Interviewer: Exposed aromatic rings, lysines and an acidic loop share this site, so a binder has to cover greasy surface without stranding charges. The target is a CSD (cold-shock domain) protein from an unclassified Candidatus Bathyarchaeota, possibly just one domain of it, and the binder is a nanobody, numbered sequentially along its chain.

Target: MKGKIAKYFSFKGYGFIDIEGSEDDIFFHSSSYPAISTPEVNTQVEFKVIETPKGKEATEITIVTTDKAEA

Starting nanobody: QVQLVESGGGLVQAGGSLRLSCAASGNDSKYSEMGWYRQTPGSQRELVATILVLYGGFAGNTNYVDSVKGRFTISGDNAKNTVYLQMSSLKPEDTAVYYCNLEVFLPGGRPDYYYWGQGTQVTVSS

Modelled complex:
């Protein structure tokens, strides 16, 4: 699935992803985010959604880059 | 309307224990956080502990300030909409007014709301 980082609380280690076409944000823990990066608001991401007893959670998050293939 | 009612404060000897309670009503948000802050005269309020609330239930994702780790435990009772702070191995440095907090997370990056209780005094004597 694809979405954008809506909120991130660096001290607490979690945040929420906004999904196009959905009214609900998806919770994520920072441990599911690439370790070399810090979540930033509006960063585009791709992820899997799992069902937990506490609700839906995003996992295996990757950053969608717009790197140009040509110079 | 959100209301937060704290209880459980008091005077206790060093090394003792107390359990604080904060009963919440009126919170209908999908995503929020409850917790405890404390304040001494002349200082800013300090975060003590937080617990994540998802879809009206306590999620168990908790945070603590380093000075209380291993001594304080935050927990919640979904049936009572109540958060607890179990304080153990209390020190004189833990003396403060303890405030219950509710932070409501609005979707789409909108500004969050904050609600505060009236505070309950905890005094730890040596």
């Amino acid at each position: 699935m694809k979405g954008k980082i809506a909120k991130y609380f660096s001290f607490k280690g979690y945040g929420f992803i906004d999904i196009e076409g959905s009214e609900d944000d998806i919770f994520f823990h920072s441990s599911s985010y690439p370790a070399i990066s810090t979540p930033e608001v509006n960063t585009q991401v791709e992820f899997k959604v799992i069902e937990t007893p506490k609700g839906k959670e995003a996992t295996e998050i990757t950053i969608v880059t717009t790197d140009k293939a040509e110079a | 309307q959100v209301q937060l009612v704290e209880s459980g404060g008091g005077l206790v000897q060093a090394g003792g224990s107390l359990r604080l309670s904060c009963a919440a009503s009126g919170n209908d948000s999908k995503y929020s956080e409850m917790g405890w802050y404390r304040q001494t005269p002349g200082s800013q309020r300090e975060l003590v502990a937080t617990i994540l609330v998802l879809y009206g239930g306590f999620a168990g994702n908790t945070n603590y300030v380093d000075s209380v780790k291993g001594r304080f435990t935050i927990s919640g009772d979904n049936a009572k909409n109540t958060v607890y702070l179990q304080m153990s191995s209390l020190k004189p440095e833990d003396t403060a007014v303890y405030y219950c907090n509710l932070e409501v997370f609005l979707p789409g990056g909108r500004p969050d709301y904050y609600y505060w209780g009236q505070g309950t005094q905890v005094t730890v004597s040596s």

Designer: All the structures and binding effects here are computed, and none is measured. The model finds no reliable placement for the starting nanobody, our initial running best.

Interviewer: The opening round is Y31N+A59D, in CDR1 and CDR2. What happens?

Designer: Computed binding is about the same. Trading a ring for an amide and adding an acid leaves the nanobody without a settled position, so neither mutation is kept.

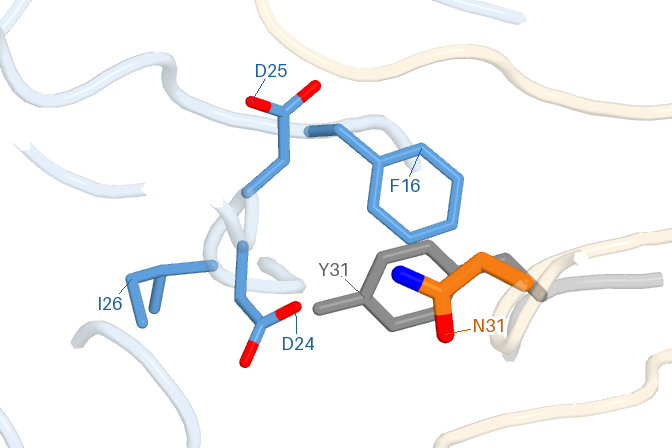
Y31N near target Phe16, Asp24 and Asp25, with the old side chain gray, the new one orange and target residues blue. These views use one predicted model apiece and draw its polar contacts as dashes; only those that persist from model to model count as bonds in the text.

Interviewer: What about L52A, in CDR2?

Designer: It is predicted to bind worse. Alanine removes most of a hydrophobic side chain, but neither version docks convincingly, so I cannot point to a lost contact.

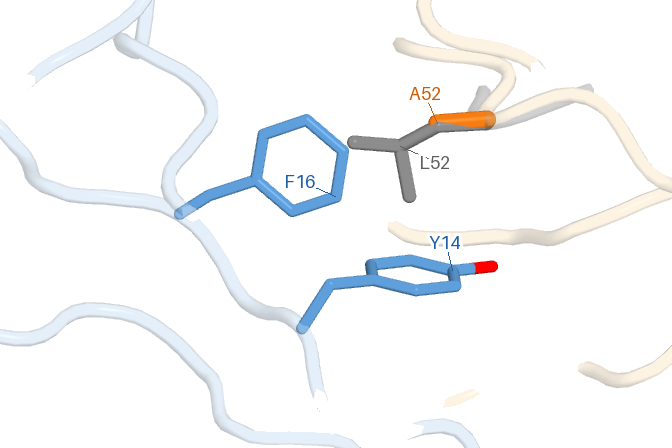
L52A near target Tyr14 and Phe16, with the old binder overlaid on the new pose.

Interviewer: And E33D+F105L, in CDR1 and CDR3?

Designer: Predicted affinity is lower. An acid shortens and an aromatic ring goes, with no dependable complex to show which matters.

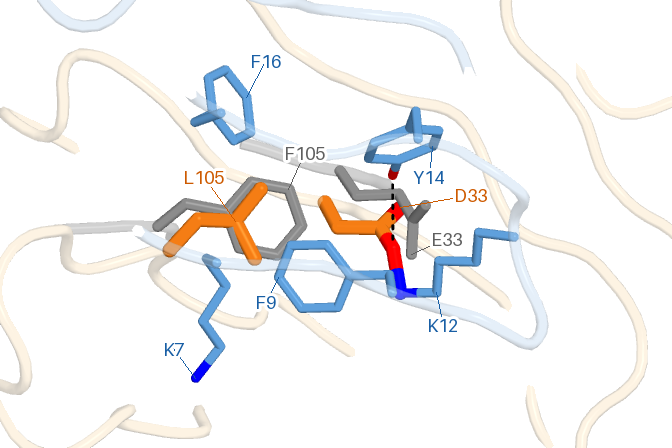
E33D+F105L with target Lys7, Phe9, Lys12, Tyr14 and Phe16.

Interviewer: How does L54Y+R110F fare?

Designer: The pair is computed to be unfavorable. CDR2 and CDR3 each gain a ring, and CDR3 loses a positive charge, yet the placement remains uncertain.

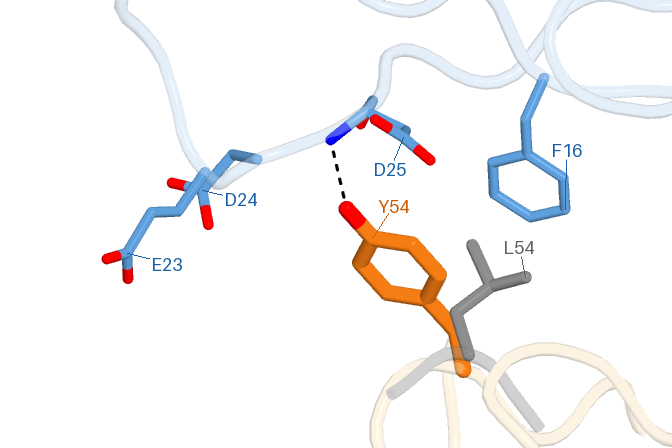
L54Y near target Phe16 and Asp25, with the old binder overlaid on the new pose.

Interviewer: Next is L52N+G108D.

Designer: That design is less likely to bind, by the model. A leucine turns polar and a flexible CDR3 glycine becomes an acid, but there are no trustworthy contacts to explain the drop.

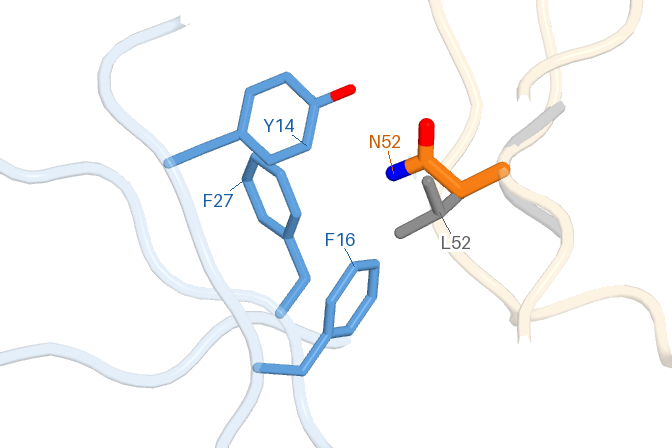
L52N near target Tyr14, Phe16 and Phe27, with the old binder overlaid on the new pose.

Interviewer: What does P107E+D112Y do to CDR3?

Designer: Computed binding goes down. The loop loses a rigid proline, its negative charge moves and it gains a ring, still without a defined fit.

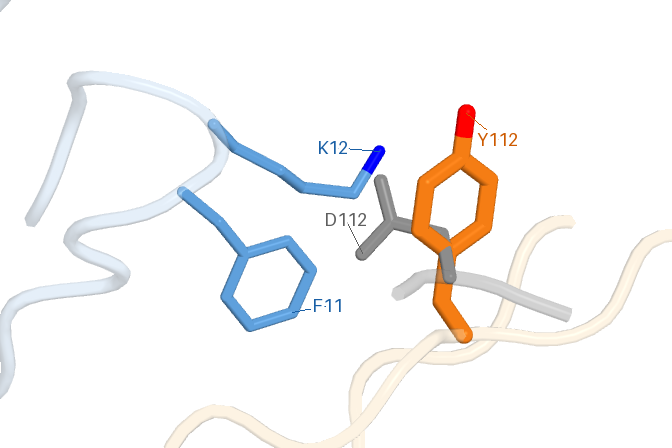
D112Y near target Phe11 and Lys12, with the old binder overlaid on the new pose.

Interviewer: And Y31H+L54T?

Designer: Predicted affinity is essentially unchanged. With a smaller ring at 31 and a small polar residue at 54, the docking stays unresolved. The starting design remains the running best.

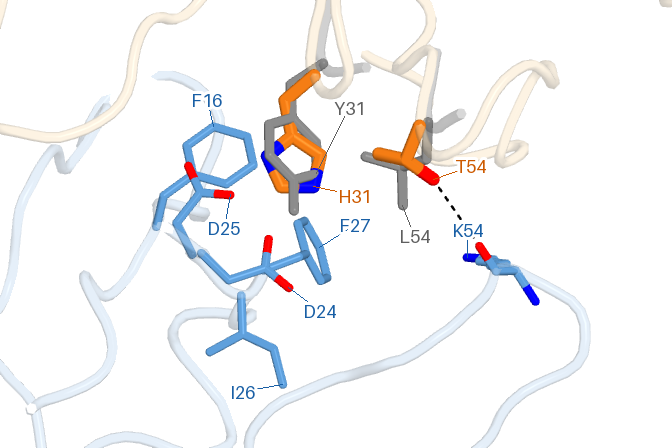
Y31H+L54T with target Phe16, Asp25, Phe27 and Lys54.

Interviewer: What about Y31H+L106R?

Designer: It is predicted to bind far better and becomes the running best. A defined complex appears, with the binder's His31 resting against target Phe16 and hydrogen-bonding to the backbone of target Asp25. The binder's Arg106, in CDR3, uses its backbone to hydrogen-bond with target Lys7.

Histidine suits a border between aromatic and polar surface, since it offers both a ring and hydrogen bonding. Still, Y31H brings no gain alongside L54T, so it may need Arg106, Leu54 or both. Neither mutation gets sole credit.

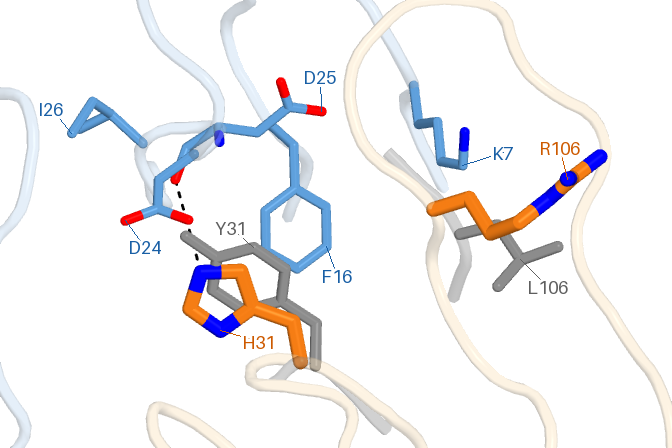
Y31H+L106R with target Lys7, Phe16 and Asp25.

Interviewer: From there, how does L54S+Y55H do in CDR2?

Designer: Computed binding falls sharply. In the running best, Leu54 lies against target Phe16 and Phe27, while Tyr55 leans on target Gly55 and Lys56. The variant has no reliable placement. Smaller, more polar side chains plausibly leave that surface poorly covered, though either mutation could be responsible.

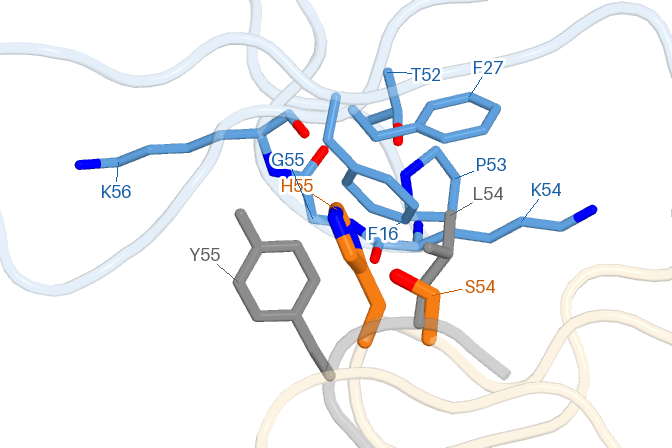
L54S+Y55H overlaid on the earlier design's pose, with target Phe16, Phe27, Gly55 and Lys56.

Interviewer: And T50L+L54F, also in CDR2?

Designer: The model makes this much less likely to bind. The binder's Thr50 only grazes target Lys12, and its Leu54 fits against the target's phenylalanines. With both enlarged, the defined complex disappears. Crowding at either position is possible, so added hydrophobicity is evidently not enough.

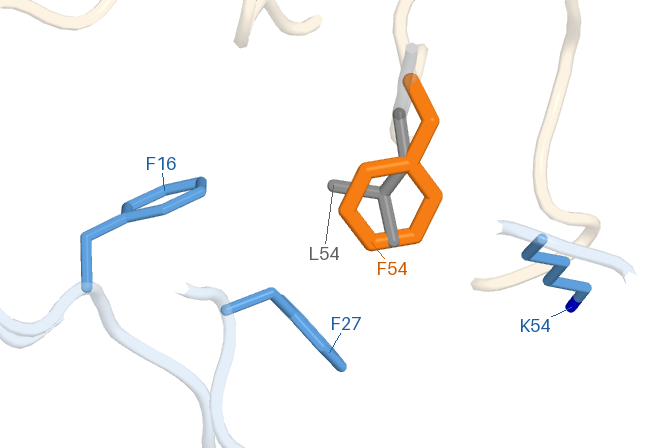
L54F overlaid on the earlier design's pose, with target Phe16, Phe27 and Lys54.

Interviewer: What comes of F105W+G108I, in CDR3?

Designer: Predicted affinity drops. Tryptophan touches target Lys7, Phe9 and Phe16, as the binder's Phe105 does. Ile108 reaches target Lys4, Ala6 and Asp18, but the glycine's backbone hydrogen bonds to target Lys7 and Asp25 give way to bonding with Asp18. The binder's Arg106 also loses its backbone bond, and contacts shift in CDR1. I infer that the loop is displaced, and its new contacts do not compensate.

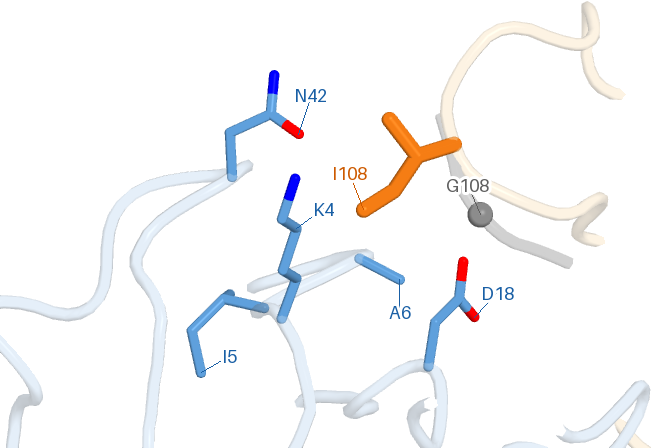
G108I near target Lys4, Ala6 and Asp18, with the old binder overlaid on the new pose.

Interviewer: Next comes Y55I+D112N.

Designer: This is computed to be unfavorable. The binder's Asp112 forms a salt bridge with target Lys7, which neutral asparagine merely brushes. Ile55 gives up the tyrosine's contacts with target Gly55 and Lys56 for a backbone-to-backbone hydrogen bond with target Lys54. The binder's Leu54 also leaves target Phe16. Lost charge pairing and lost packing could both contribute.

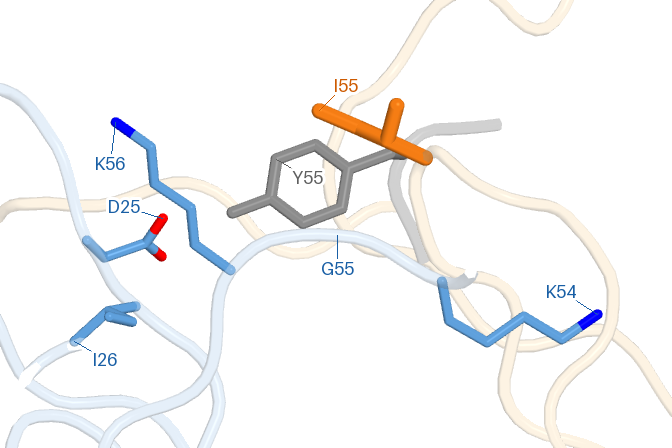
Y55I with target Lys54, Gly55 and Lys56.

Interviewer: What about P107L+D112E?

Designer: It is predicted to bind far worse. The binder's Pro107 sits against target Glu23 and its Asp112 pairs with target Lys7, but the variant no longer docks with any certainty. Glutamate keeps the charge, so its extra reach, the missing proline or both may upset the loop.

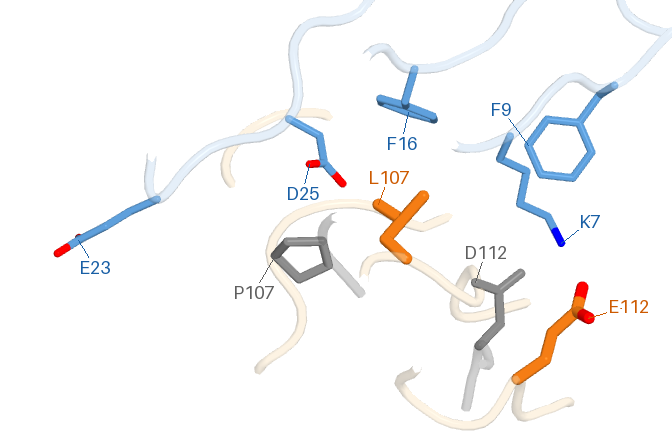
P107L+D112E with target Lys7, Glu23 and Asp25.

Interviewer: And L54E+G108Y?

Designer: Computed binding goes down steeply, and no credible complex remains. Glutamate puts a charge where leucine covers target Phe16 and Phe27. Tyrosine adds bulk where glycine brings the backbone close to target Lys7 and Asp25. Either could be costly.

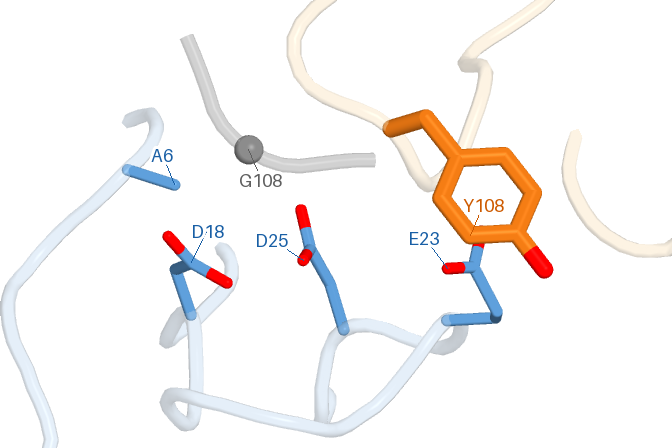
G108Y overlaid on the earlier design's pose, with target Ala6, Asp18, Glu23 and Asp25.

Interviewer: What does P107L do alone?

Designer: Predicted affinity is lower. Leucine contacts target Asp25 in place of Glu23, and the binder's Gly108 loses its backbone bond to Asp25, although the binder's Asn61 gains a hydrogen bond to target Lys54. A greasy side chain probably offers these acids little. The drop is smaller than with P107L+D112E, which suggests that D112E adds harm in that pair.

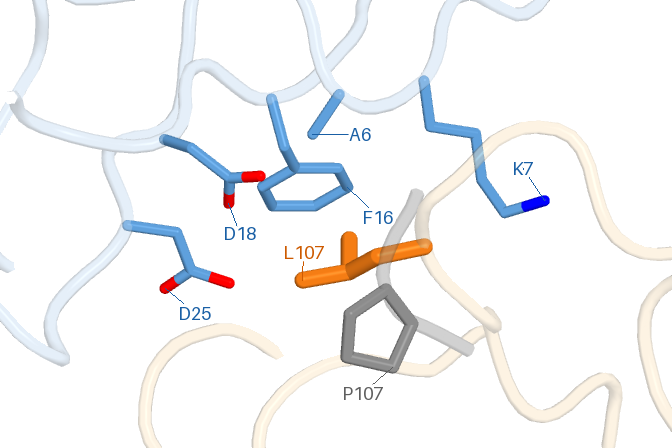
P107L near target Asp18 and Asp25, with the old binder overlaid on the new pose.

Interviewer: And E33D alone, in CDR1?

Designer: This design is more likely to bind, by the model, and becomes the running best. Aspartate keeps the glutamate's salt bridge to target Lys12 and hydrogen bond to target Tyr14, while giving up its packing against that lysine. A shorter acid may pay less for being held still, though the contacts alone do not explain the gain. The earlier loss with E33D+F105L could reflect F105L or the different background.

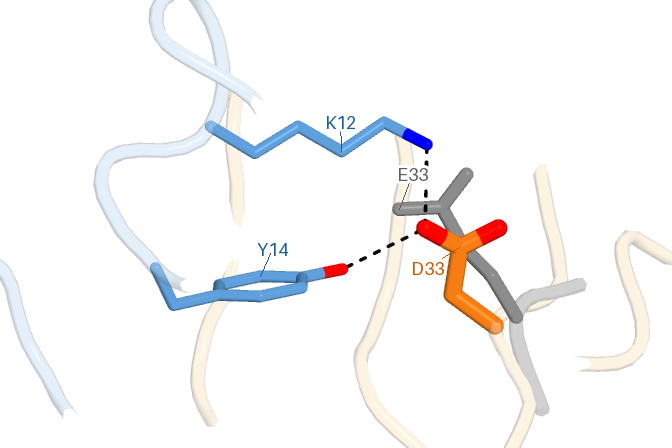
E33D with target Lys12 and Tyr14.

Interviewer: How does V53I+P107K fare?

Designer: Computed binding goes up, making this the running best. Where proline simply touches target Glu23, the binder's Lys107 forms salt bridges with target Asp18 and Asp25, hydrogen-bonds to the backbone of target Ser22, and lies along Glu23 and Asp25. A positive charge suits this acidic patch in a way leucine cannot. Position 53 in CDR2 makes no lasting target contact with either residue, so lysine is the likelier cause, but the round does not isolate it.

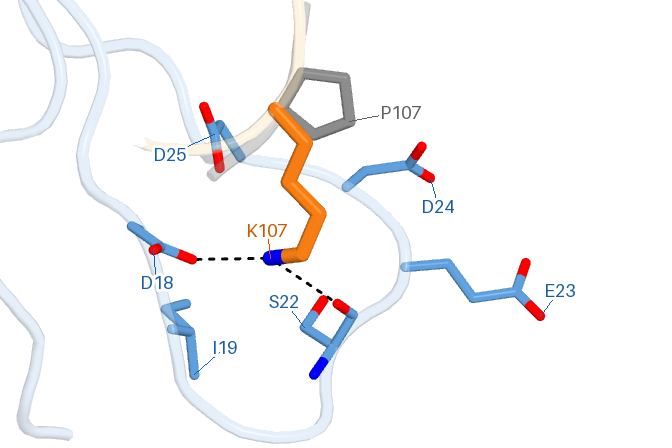
P107K with target Asp18, Ser22, Glu23 and Asp25.

Interviewer: What about T50I?

Designer: It is predicted to bind worse and is not kept. Isoleucine presses against target Lys12, which threonine hardly reaches, but the binder's framework Asn63 loses its packing against that lysine. Extra hydrophobic bulk may disturb the polar arrangement there, which would also fit the result for T50L+L54F.

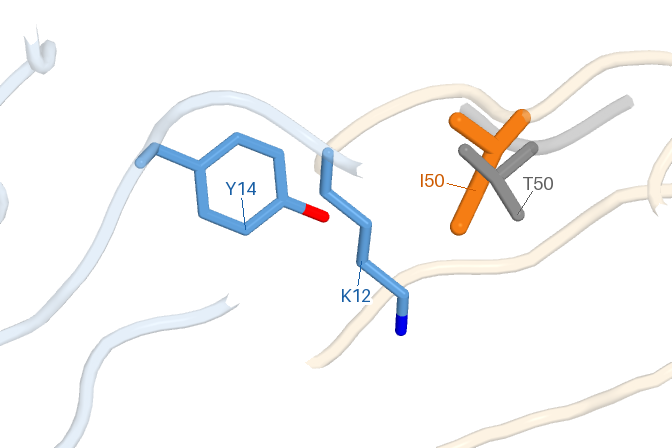
T50I with target Lys12 and Tyr14.

Interviewer: Which design is best overall?

Designer: The one carrying Y31H+E33D+V53I+L106R+P107K. Its predicted affinity is far higher than the starting design's, though the modelled interface is only moderately confident.

Final nanobody: QVQLVESGGGLVQAGGSLRLSCAASGNDSKHSDMGWYRQTPGSQRELVATILILYGGFAGNTNYVDSVKGRFTISGDNAKNTVYLQMSSLKPEDTAVYYCNLEVFRKGGRPDYYYWGQGTQVTVSS

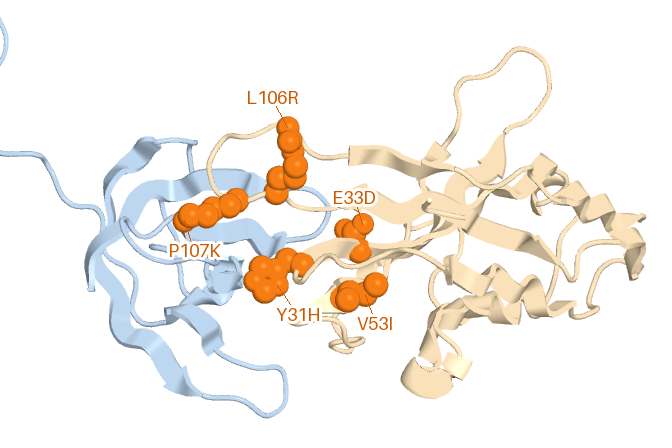
The whole final complex, with the target pale blue, the binder pale orange and side chains that differ from the start as orange spheres.

Interviewer: So what does this target want from a binder?

Designer: The predictions favor fitted hydrophobic cover surrounded by matched charges. The binder's Leu52, Leu54 and Phe105 together cover target Phe9, Tyr14, Phe16 and Phe27. Its His31 bridges that aromatic face and the acidic loop, while its Tyr55 rests on target Gly55.

Around them, the binder's Asp33 and Glu103 pair with target Lys12, and its Asp112 with target Lys7, with short acids preferred at 33 and apparently at 112. The target's acids take lysines: binder Lys107 meets Asp18 and Asp25, and binder Lys30 meets Asp24. The CDR3 backbone at Arg106, Gly108 and Arg110 hydrogen-bonds to target Lys7.

On the binder, the predictions argue against leucine at 107, hydrophobic bulk at 50 and trimming Leu52. They also discourage replacing Leu54, Gly108 or Asp112, although that evidence comes from paired mutations.